# Reshaping a minibinder against an Ig-like domain-containing protein

The target was an Ig-like domain-containing protein from Pleosporaceae.

Target sequence: MDSLPAPFSIEIDGSPISKPASDAQDQTHASTGTEPAVFELKNKRLQCDGHVLARALAEDRSFSPKKVWWFKADTATPIYDVVANKDGDSYQLQFSGAGLMTESGNVYADLMGDNGAKVVLKMQS

Starting binder sequence: SIEEVRREMEELQGLKRILSMMLKRVREGPEKTEASARLAELIKEELRRLYLAMWRAQDELEALEAQ

In silico complex, binder last:
Amino acid sequence: MDSLPAPFSIEIDGSPISKPASDAQDQTHASTGTEPAVFELKNKRLQCDGHVLARALAEDRSFSPKKVWWFKADTATPIYDVVANKDGDSYQLQFSGAGLMTESGNVYADLMGDNGAKVVLKMQS
Amino acid sequence: SIEEVRREMEELQGLKRILSMMLKRVREGPEKTEASARLAELIKEELRRLYLAMWRAQDELEALEAQ
Repeated sequence: MDSLPAPFSIEIDGSPISKPASDAQDQTHASTGTEPAVFELKNKRLQCDGHVLARALAEDRSFSPKKVWWFKADTATPIYDVVANKDGDSYQLQFSGAGLMTESGNVYADLMGDNGAKVVLKMQS
Repeated sequence: SIEEVRREMEELQGLKRILSMMLKRVREGPEKTEASARLAELIKEELRRLYLAMWRAQDELEALEAQ
């Protein structure tokens, strides 16, 4: 699914992904915090407040977790698509085939699925 | 050719999505057995081979585009 029908927040092991800082530069590392970001998934872009959450195409070539960044919505930086798959009564986001995790409050894509983080989309209806 | 390498990349991306979903289902499944753990490790081995193949294909594409 390239789009989801309603806005949502994302929790990773019970901690919501926080809004980007109002002065965030292009390609700022995403983190969890107390002010949940409200996302929309539209046309393979995970959008929040004039930003998108994504992996950069330019990543180091290792199997380790990859940083998940805030980009400005009009970024010139090449980024991966984000898609959703239905998983029972819920949805699963994939950042180029990888699920999300956190390390020390920072958001990563878990390339090998080693972390086992519980990712929950809290749909707003 | 460039078109052949791009088609290979699309195929590898599709396989990555499938393997990643399979791994998630095995890890989140109701049964935590030695067999399920072994299956997860086999899927991870295939993911590693897939990432290596994708990186080699990207290098080939960049080389062709630089000519």

All structures and binding changes described here were predicted by computation rather than measured.

## The two helices and the target's Arg61 loop

In trial 1, with the starting binder as the baseline, swapping Arg17 to Gln and Leu52 to Arg kept predicted affinity about level. On helix 1, Arg17 had only grazed target Val83 and Gln94, and Gln17 did likewise while also brushing Gly97. On helix 2, Arg52 lay against target Phe63 as leucine had, probably using its hydrocarbon stem. Neither swap was kept.

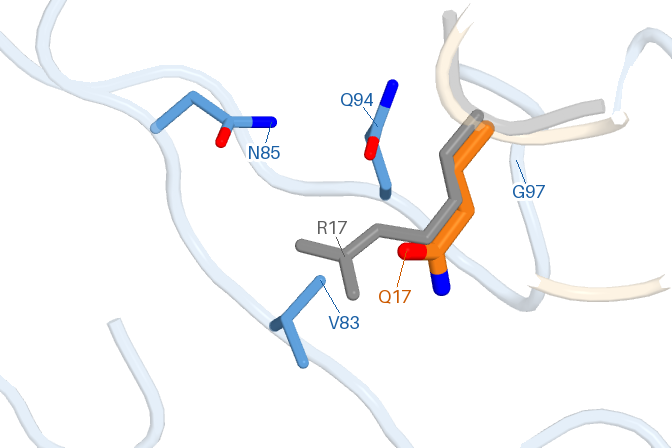
Binder Arg17 to Gln, with the old side chain gray, the new one orange, and target Val83, Asn85, Gln94 and Gly97 blue. Throughout, dashed lines are the polar contacts of just the one model drawn; the text counts only contacts that most of the models share.

With Trp55 to Glu and Gln58 to Glu in trial 2, predicted binding suffered greatly. Trp55 had covered target Arg61, Ser62 and Phe63 and made a backbone hydrogen bond to Arg61, which Gln58 only skimmed. The variant could not be placed reliably, but a small, charged side chain was plausibly a poor substitute for the broad ring.

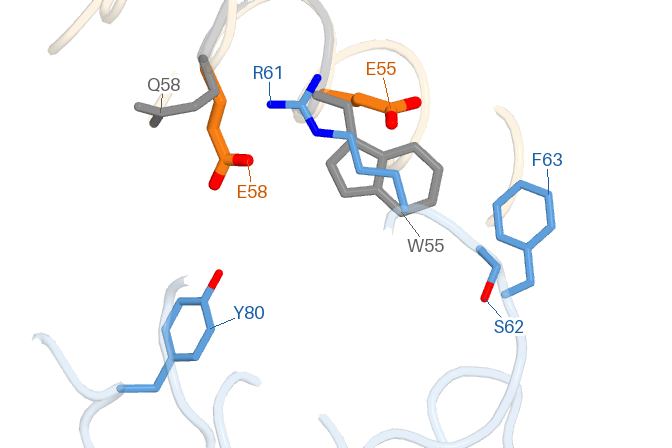
Trp55 to Glu and Gln58 to Glu, laid onto the earlier pose beside target Arg61, Ser62, Phe63 and Tyr80.

The Lys24 to Arg and Leu52 to Arg variant of trial 3 showed essentially unchanged predicted binding. Arg24, long and positive like lysine, preserved the salt bridge to target Asp87 and the packing against target Gln92. Arg52 again rested on target Phe63.

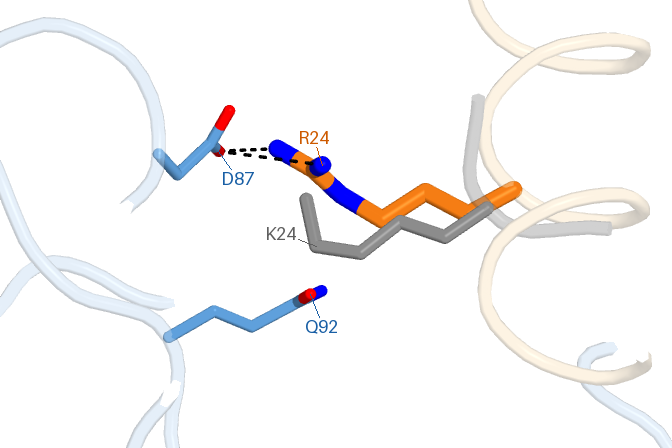
Lys24 to Arg beside target Asp87 and Gln92.

Trial 4, Met54 to Tyr and Trp55 to Phe, left predicted affinity much as it was. Phe55 lost the backbone hydrogen bond but still covered target Arg61, Ser62 and Phe63, suggesting that a smaller aromatic ring could serve. Tyr54 brushed target Tyr80, where methionine had made no lasting contact. Elsewhere, binder Gln58 gained a hydrogen bond to that tyrosine.

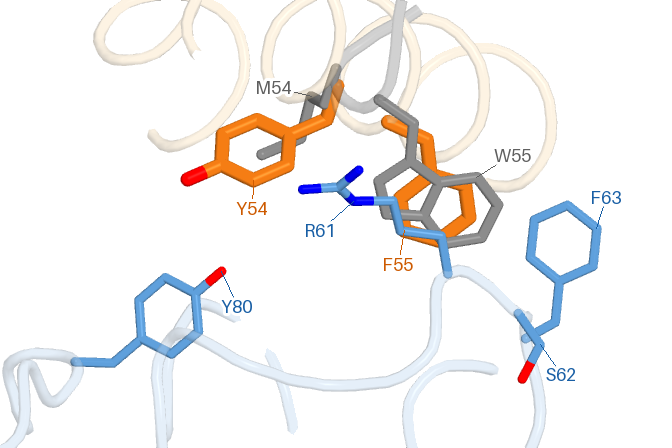
Trp55 to Phe and Met54 to Tyr near target Arg61, Ser62, Phe63 and Tyr80.

## Around the target's Ser96, Met112 and Phe63

For the binder carrying Lys16 to Thr and Lys44 to Phe in trial 5, modelled association was disfavored relative to the best design so far, still the starting sequence. Thr16 gave up lysine's hydrogen bonds to target Ser96 and scarcely reached that loop. Phe44 stayed on target Met112 but could not form the salt bridge to target Asp114. These losses did not establish which swap was responsible.

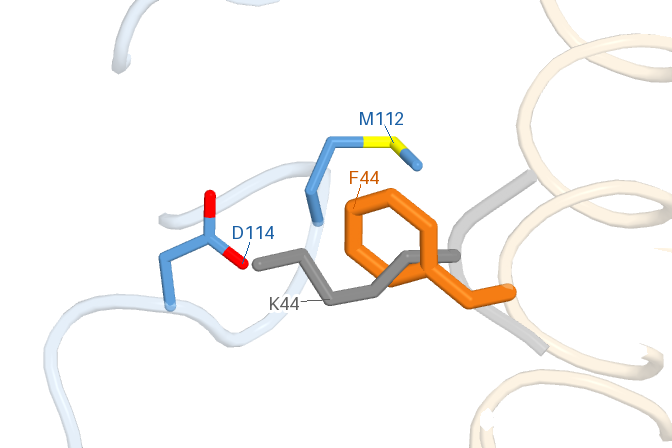
Binder Lys44 to Phe beside target Met112 and Asp114.

Under Met21 to Tyr and Arg48 to Leu in trial 6, predicted affinity went down sharply. Met21 had lightly touched target Asn85, Gln92 and Gln94, while Arg48 had lain across target Phe63 and Met112. No dependable complex emerged, so crowding by tyrosine and the shorter reach of leucine remained only possibilities.

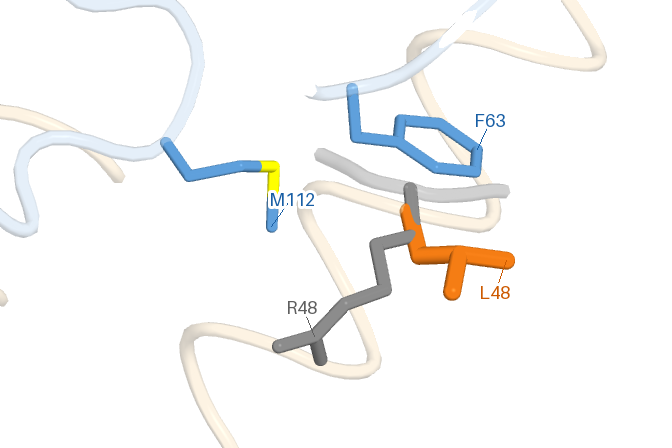
Arg48 to Leu beside target Phe63 and Met112.

Against the best design so far, Gln13 to Tyr and Asp59 to Gln in trial 7 greatly lowered predicted affinity. Gln13 had hydrogen-bonded to target Ser96, and Asp59 had paired with target Arg61. The variant's placement was uncertain, but neutral glutamine could not reproduce that salt bridge, and tyrosine may have been too bulky.

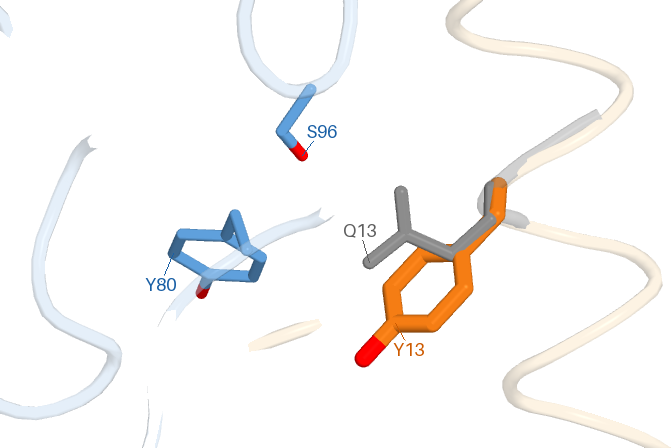
Gln13 to Tyr, laid onto the earlier pose near target Tyr80 and Ser96.

With Ser20 to Gln and Asp59 to Gln in trial 8, computed binding suffered severely. Ser20 had nestled against target Gly97 and hydrogen-bonded to its backbone, a close approach that probably left little room for glutamine. No trustworthy arrangement was found. The recurrence of Gln59 cast suspicion on the missing negative charge without isolating it.

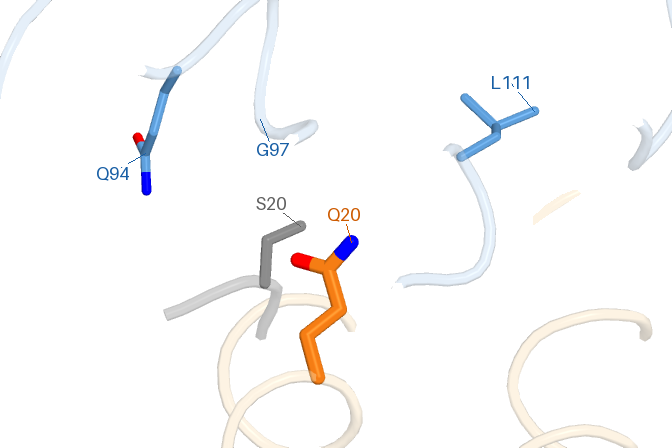
Ser20 to Gln among target Gln94, Gly97 and Leu111.

The Arg48 to Lys and Trp55 to Ile variant of trial 9 showed far poorer predicted binding. Lys48 retained the packing on target Phe63 and Met112, but Ile55 reached only target Arg61, letting go of Ser62 and Phe63. Binder Tyr51 also traded its hydrogen bond to the backbone of target Leu111 for one to that of target Asp60. This suggested that position 55 needed a flat ring as well as hydrophobicity, although Lys48 may have contributed.

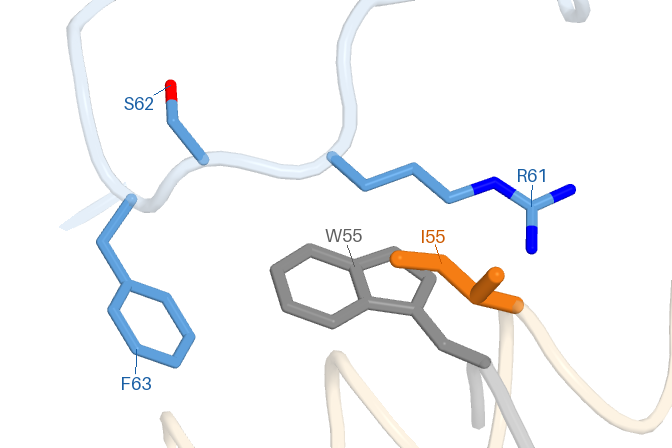
Trp55 to Ile beside target Arg61, Ser62 and Phe63.

## The charged rim and the hydrophobic patch

Trial 10, Met9 to Trp and Lys24 to Phe, left expected affinity about as it was. Phe24 leaned on target Asp87 and Gln92 without lysine's salt bridge, while Trp9 reached target Tyr80 from a position that had lacked steady contact. Binder Glu62 also gained a salt bridge to target Arg61. Either the lost charge pair was dispensable or the new contacts offset it.

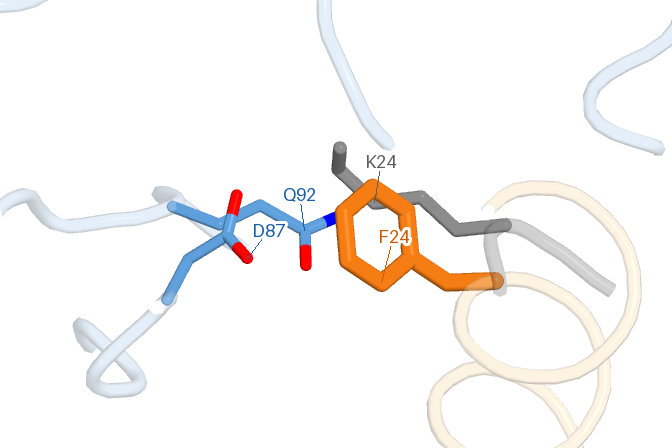
Lys24 to Phe beside target Asp87 and Gln92.

For the binder carrying Arg17 to Asn and Arg27 to Phe in trial 11, predicted association was on par with the best design so far. Arg27 had lain against target Gly113 and Asp114 and hydrogen-bonded to the glycine's backbone, whereas Phe27 kept only the contact with Asp114. Asn17 remained marginal. Binder Lys16, Ser20 and Lys24 also lost polar interactions, so the contacts did not explain the tolerance.

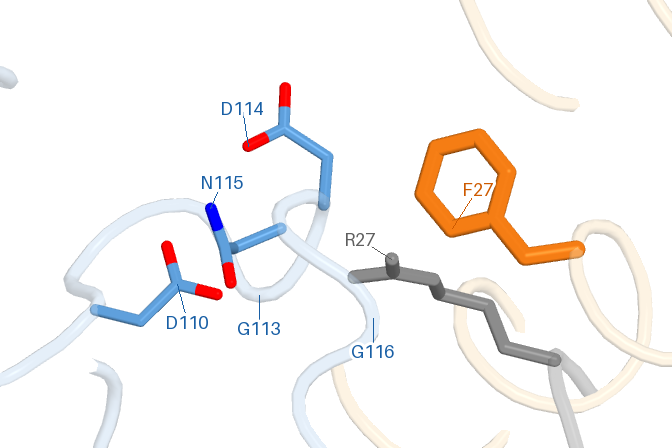
Arg27 to Phe near target Gly113, Asp114 and their neighbors.

Under Trp55 to Gln and Asp59 to Gln in trial 12, modelled affinity went down steeply. The swaps removed both the ring that had covered target Arg61 through Phe63 and the charge that had paired with Arg61. No reliable pose resulted, consistent with this loop being an anchor, though the two effects could not be separated.

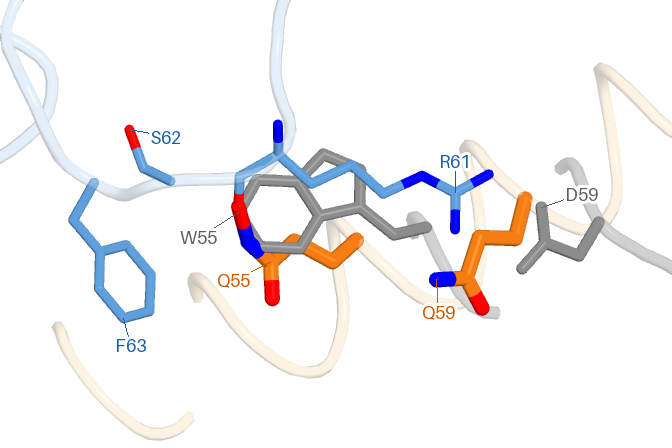
Trp55 to Gln and Asp59 to Gln near target Arg61, Ser62 and Phe63.

Relative to the best design so far, Arg38 to Ala and Leu52 to Ile in trial 13 kept predicted affinity near baseline. Neither side chain at position 38 steadily engaged the target. Ile52 met target Phe63 just as leucine and arginine had, suggesting that this contact tolerated several shapes.

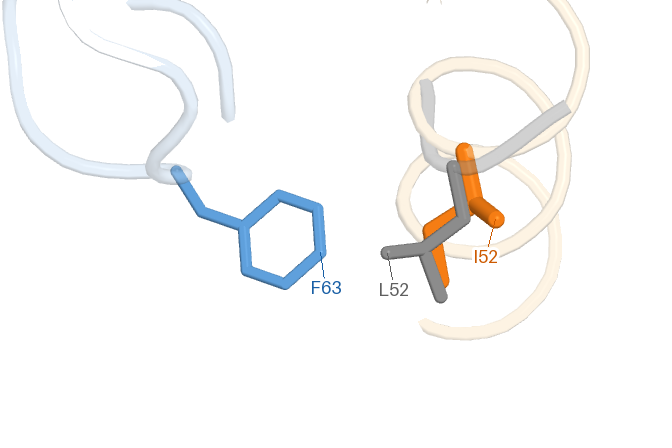
Leu52 to Ile beside target Phe63.

With Lys44 to Phe and Leu47 to Ile in trial 14, computed binding was largely unaffected. Phe44 lost the salt bridge but lay against target Met112 and Asp114, and Ile47 preserved leucine's contact with Met112. Binder Lys16 shifted its hydrogen bonds from target Ser96 to the backbones of target Gly97 and Leu111. Phe44 was thus tolerable here, hinting that Thr16, or its combination with Phe44, had caused the decline in trial 5.

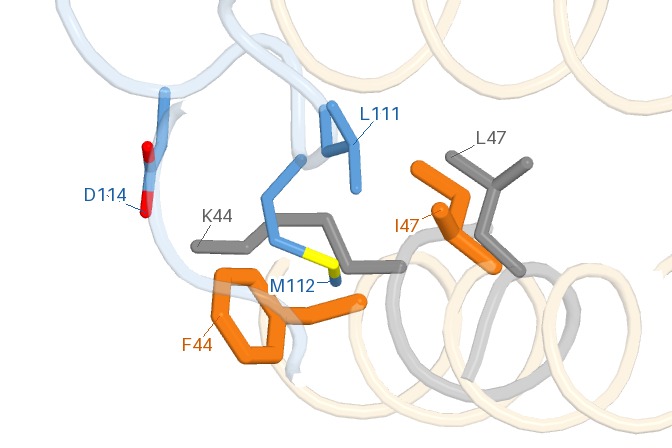
Binder Lys44 to Phe and Leu47 to Ile near target Leu111, Met112 and Asp114.

## The Tyr80 and Ser96 surface and its neighbors

The Gln13 to Glu and Lys24 to Arg variant of trial 15 showed far better predicted binding and replaced the starting sequence as the best design so far. Glu13 kept the hydrogen bond to target Ser96 and added packing against it, while Arg24 maintained lysine's contacts with target Asp87 and Gln92. Binder Arg17 settled onto target Val83 and made a backbone hydrogen bond to target Gln94, despite nearing the target's own positive Lys44.

Binder Lys16 no longer sat near the like charge of target Arg55, though it lost its bond to the Ser96 backbone, and binder Leu47 left target Met112. Helix 1 may have become better seated. Arg24 had brought no gain alongside Arg52 in trial 3, which pointed toward Glu13 or the pairing, but neither swap was tested alone.

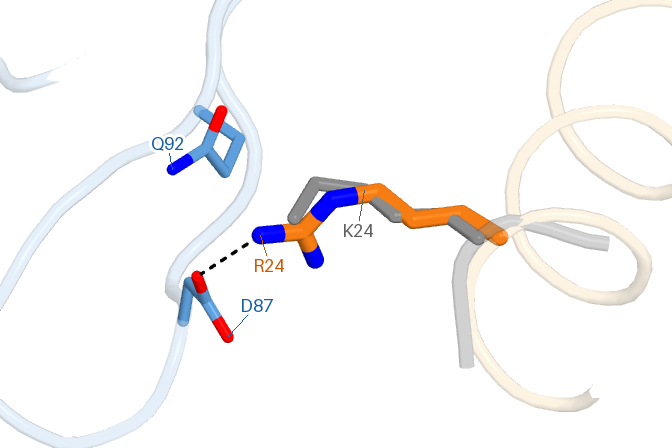
Lys24 to Arg with target Asp87 and Gln92.

Trial 16, Arg17 to Gln and Met22 to Ala, left the predicted affinity of this new design about the same and was not carried forward. Gln17 kept the backbone hydrogen bond and packing with target Gln94. It shed both the repulsion from target Lys44 and the contact with target Val83, changes that may have cancelled. Position 22 stayed clear of the interface.

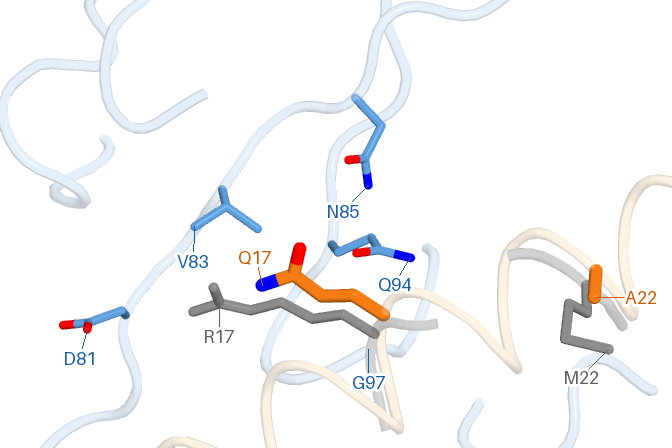
Arg17 to Gln and Met22 to Ala, shown with target Val83, Asn85 and Gln94.

For the binder carrying Glu13 to Asp and Lys44 to Ile in trial 17, predicted association was disfavored relative to the best design so far. Asp13 still touched and hydrogen-bonded to target Ser96, while Ile44 remained on target Met112 without the salt bridge to Asp114. Since trial 14 had tolerated losing that bridge, the shorter acid or the branched shape of isoleucine may have mattered.

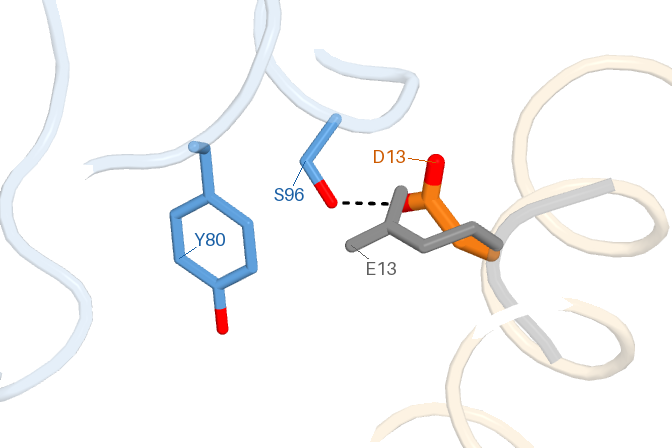
Glu13 to Asp beside target Tyr80 and Ser96.

Under Tyr51 to Trp and Trp55 to Leu in trial 18, expected affinity went down sharply. Tyr51 had fitted among target Phe63, Leu111 and Met112 and hydrogen-bonded to the Leu111 backbone. Tryptophan was larger and lacked the hydroxyl, while Leu55 offered no ring to the target's Arg61 loop. Either could have been costly, and the variant gave no credible pose to inspect.

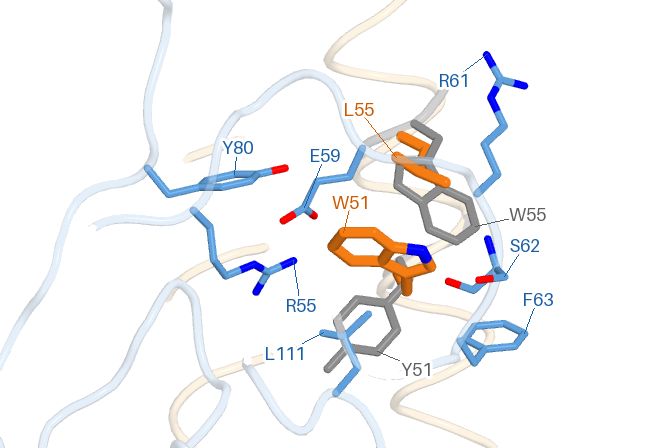
Tyr51 to Trp and Trp55 to Leu near target Arg61, Ser62, Phe63 and Leu111.

With the best design so far as the baseline, Lys16 to Ile and Met54 to Glu in trial 19 raised predicted affinity, and both swaps were kept. Ile16 surrendered the hydrogen bond to target Ser96 and only grazed it and Gly97. Glu54 brushed target Tyr80 and Ser96, where methionine had made no steady contact, and binder Ser20 lost its hydrogen bond to target Gly97. The contacts did not explain the gain, and neither swap could be credited alone.

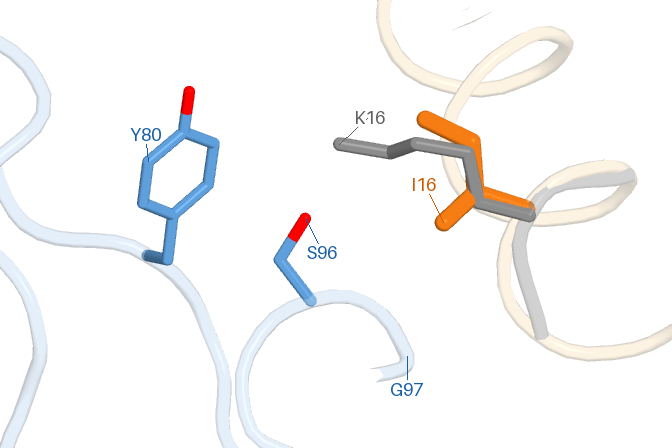
Lys16 to Ile near target Tyr80, Ser96 and Gly97.

## The interface as a whole

The best design overall came from trial 19 and carried Gln13 to Glu, Lys16 to Ile, Lys24 to Arg and Met54 to Glu. Its interface was confidently modelled, and its predicted binding was far better than that of the starting binder.

Final binder sequence: SIEEVRREMEELEGLIRILSMMLRRVREGPEKTEASARLAELIKEELRRLYLAEWRAQDELEALEAQ

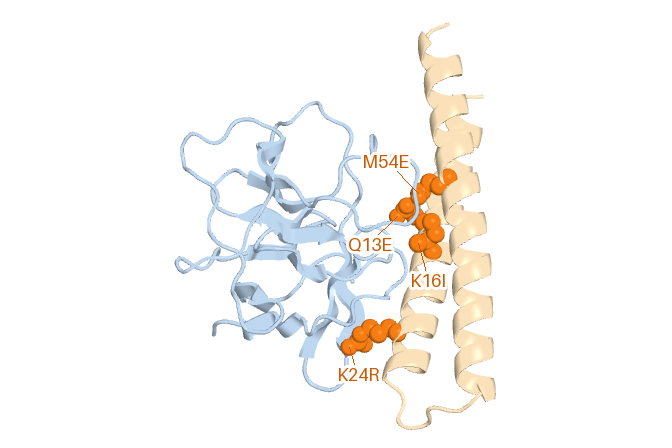
The whole final complex, with the target pale blue, the binder pale orange, and side chains that differ from the start as orange spheres.

On helix 2, the predictions favored an aromatic ring at position 55, Trp or Phe, across target Arg61, Ser62 and Phe63, with Asp59 nearby to pair with Arg61. They also favored retaining Tyr51 and Arg48 on the patch around target Phe63 and Met112. Every variant that put a nonaromatic residue at 55, neutralized 59, or altered 48 or 51 fared far worse, making these changes to avoid, although each came with a second swap.

On helix 1, the predictions favored Glu13 against target Tyr80 and Ser96 together with Arg24 at target Asp87, and then Ile16 in combination with Glu54 on the other helix. Small Ser20 suited the close approach to target Gly97, and flexible Met21 lay on target Asn85. Variants with more bulk at 13, 20 or 21 fared far worse, and those with Asp13 or Thr16 also declined, again in paired swaps. Binder Arg27 and Lys44 supplied positive partners for target Asp114, yet each tolerated phenylalanine in one setting, while positions 17 and 52 accepted every substitute tried.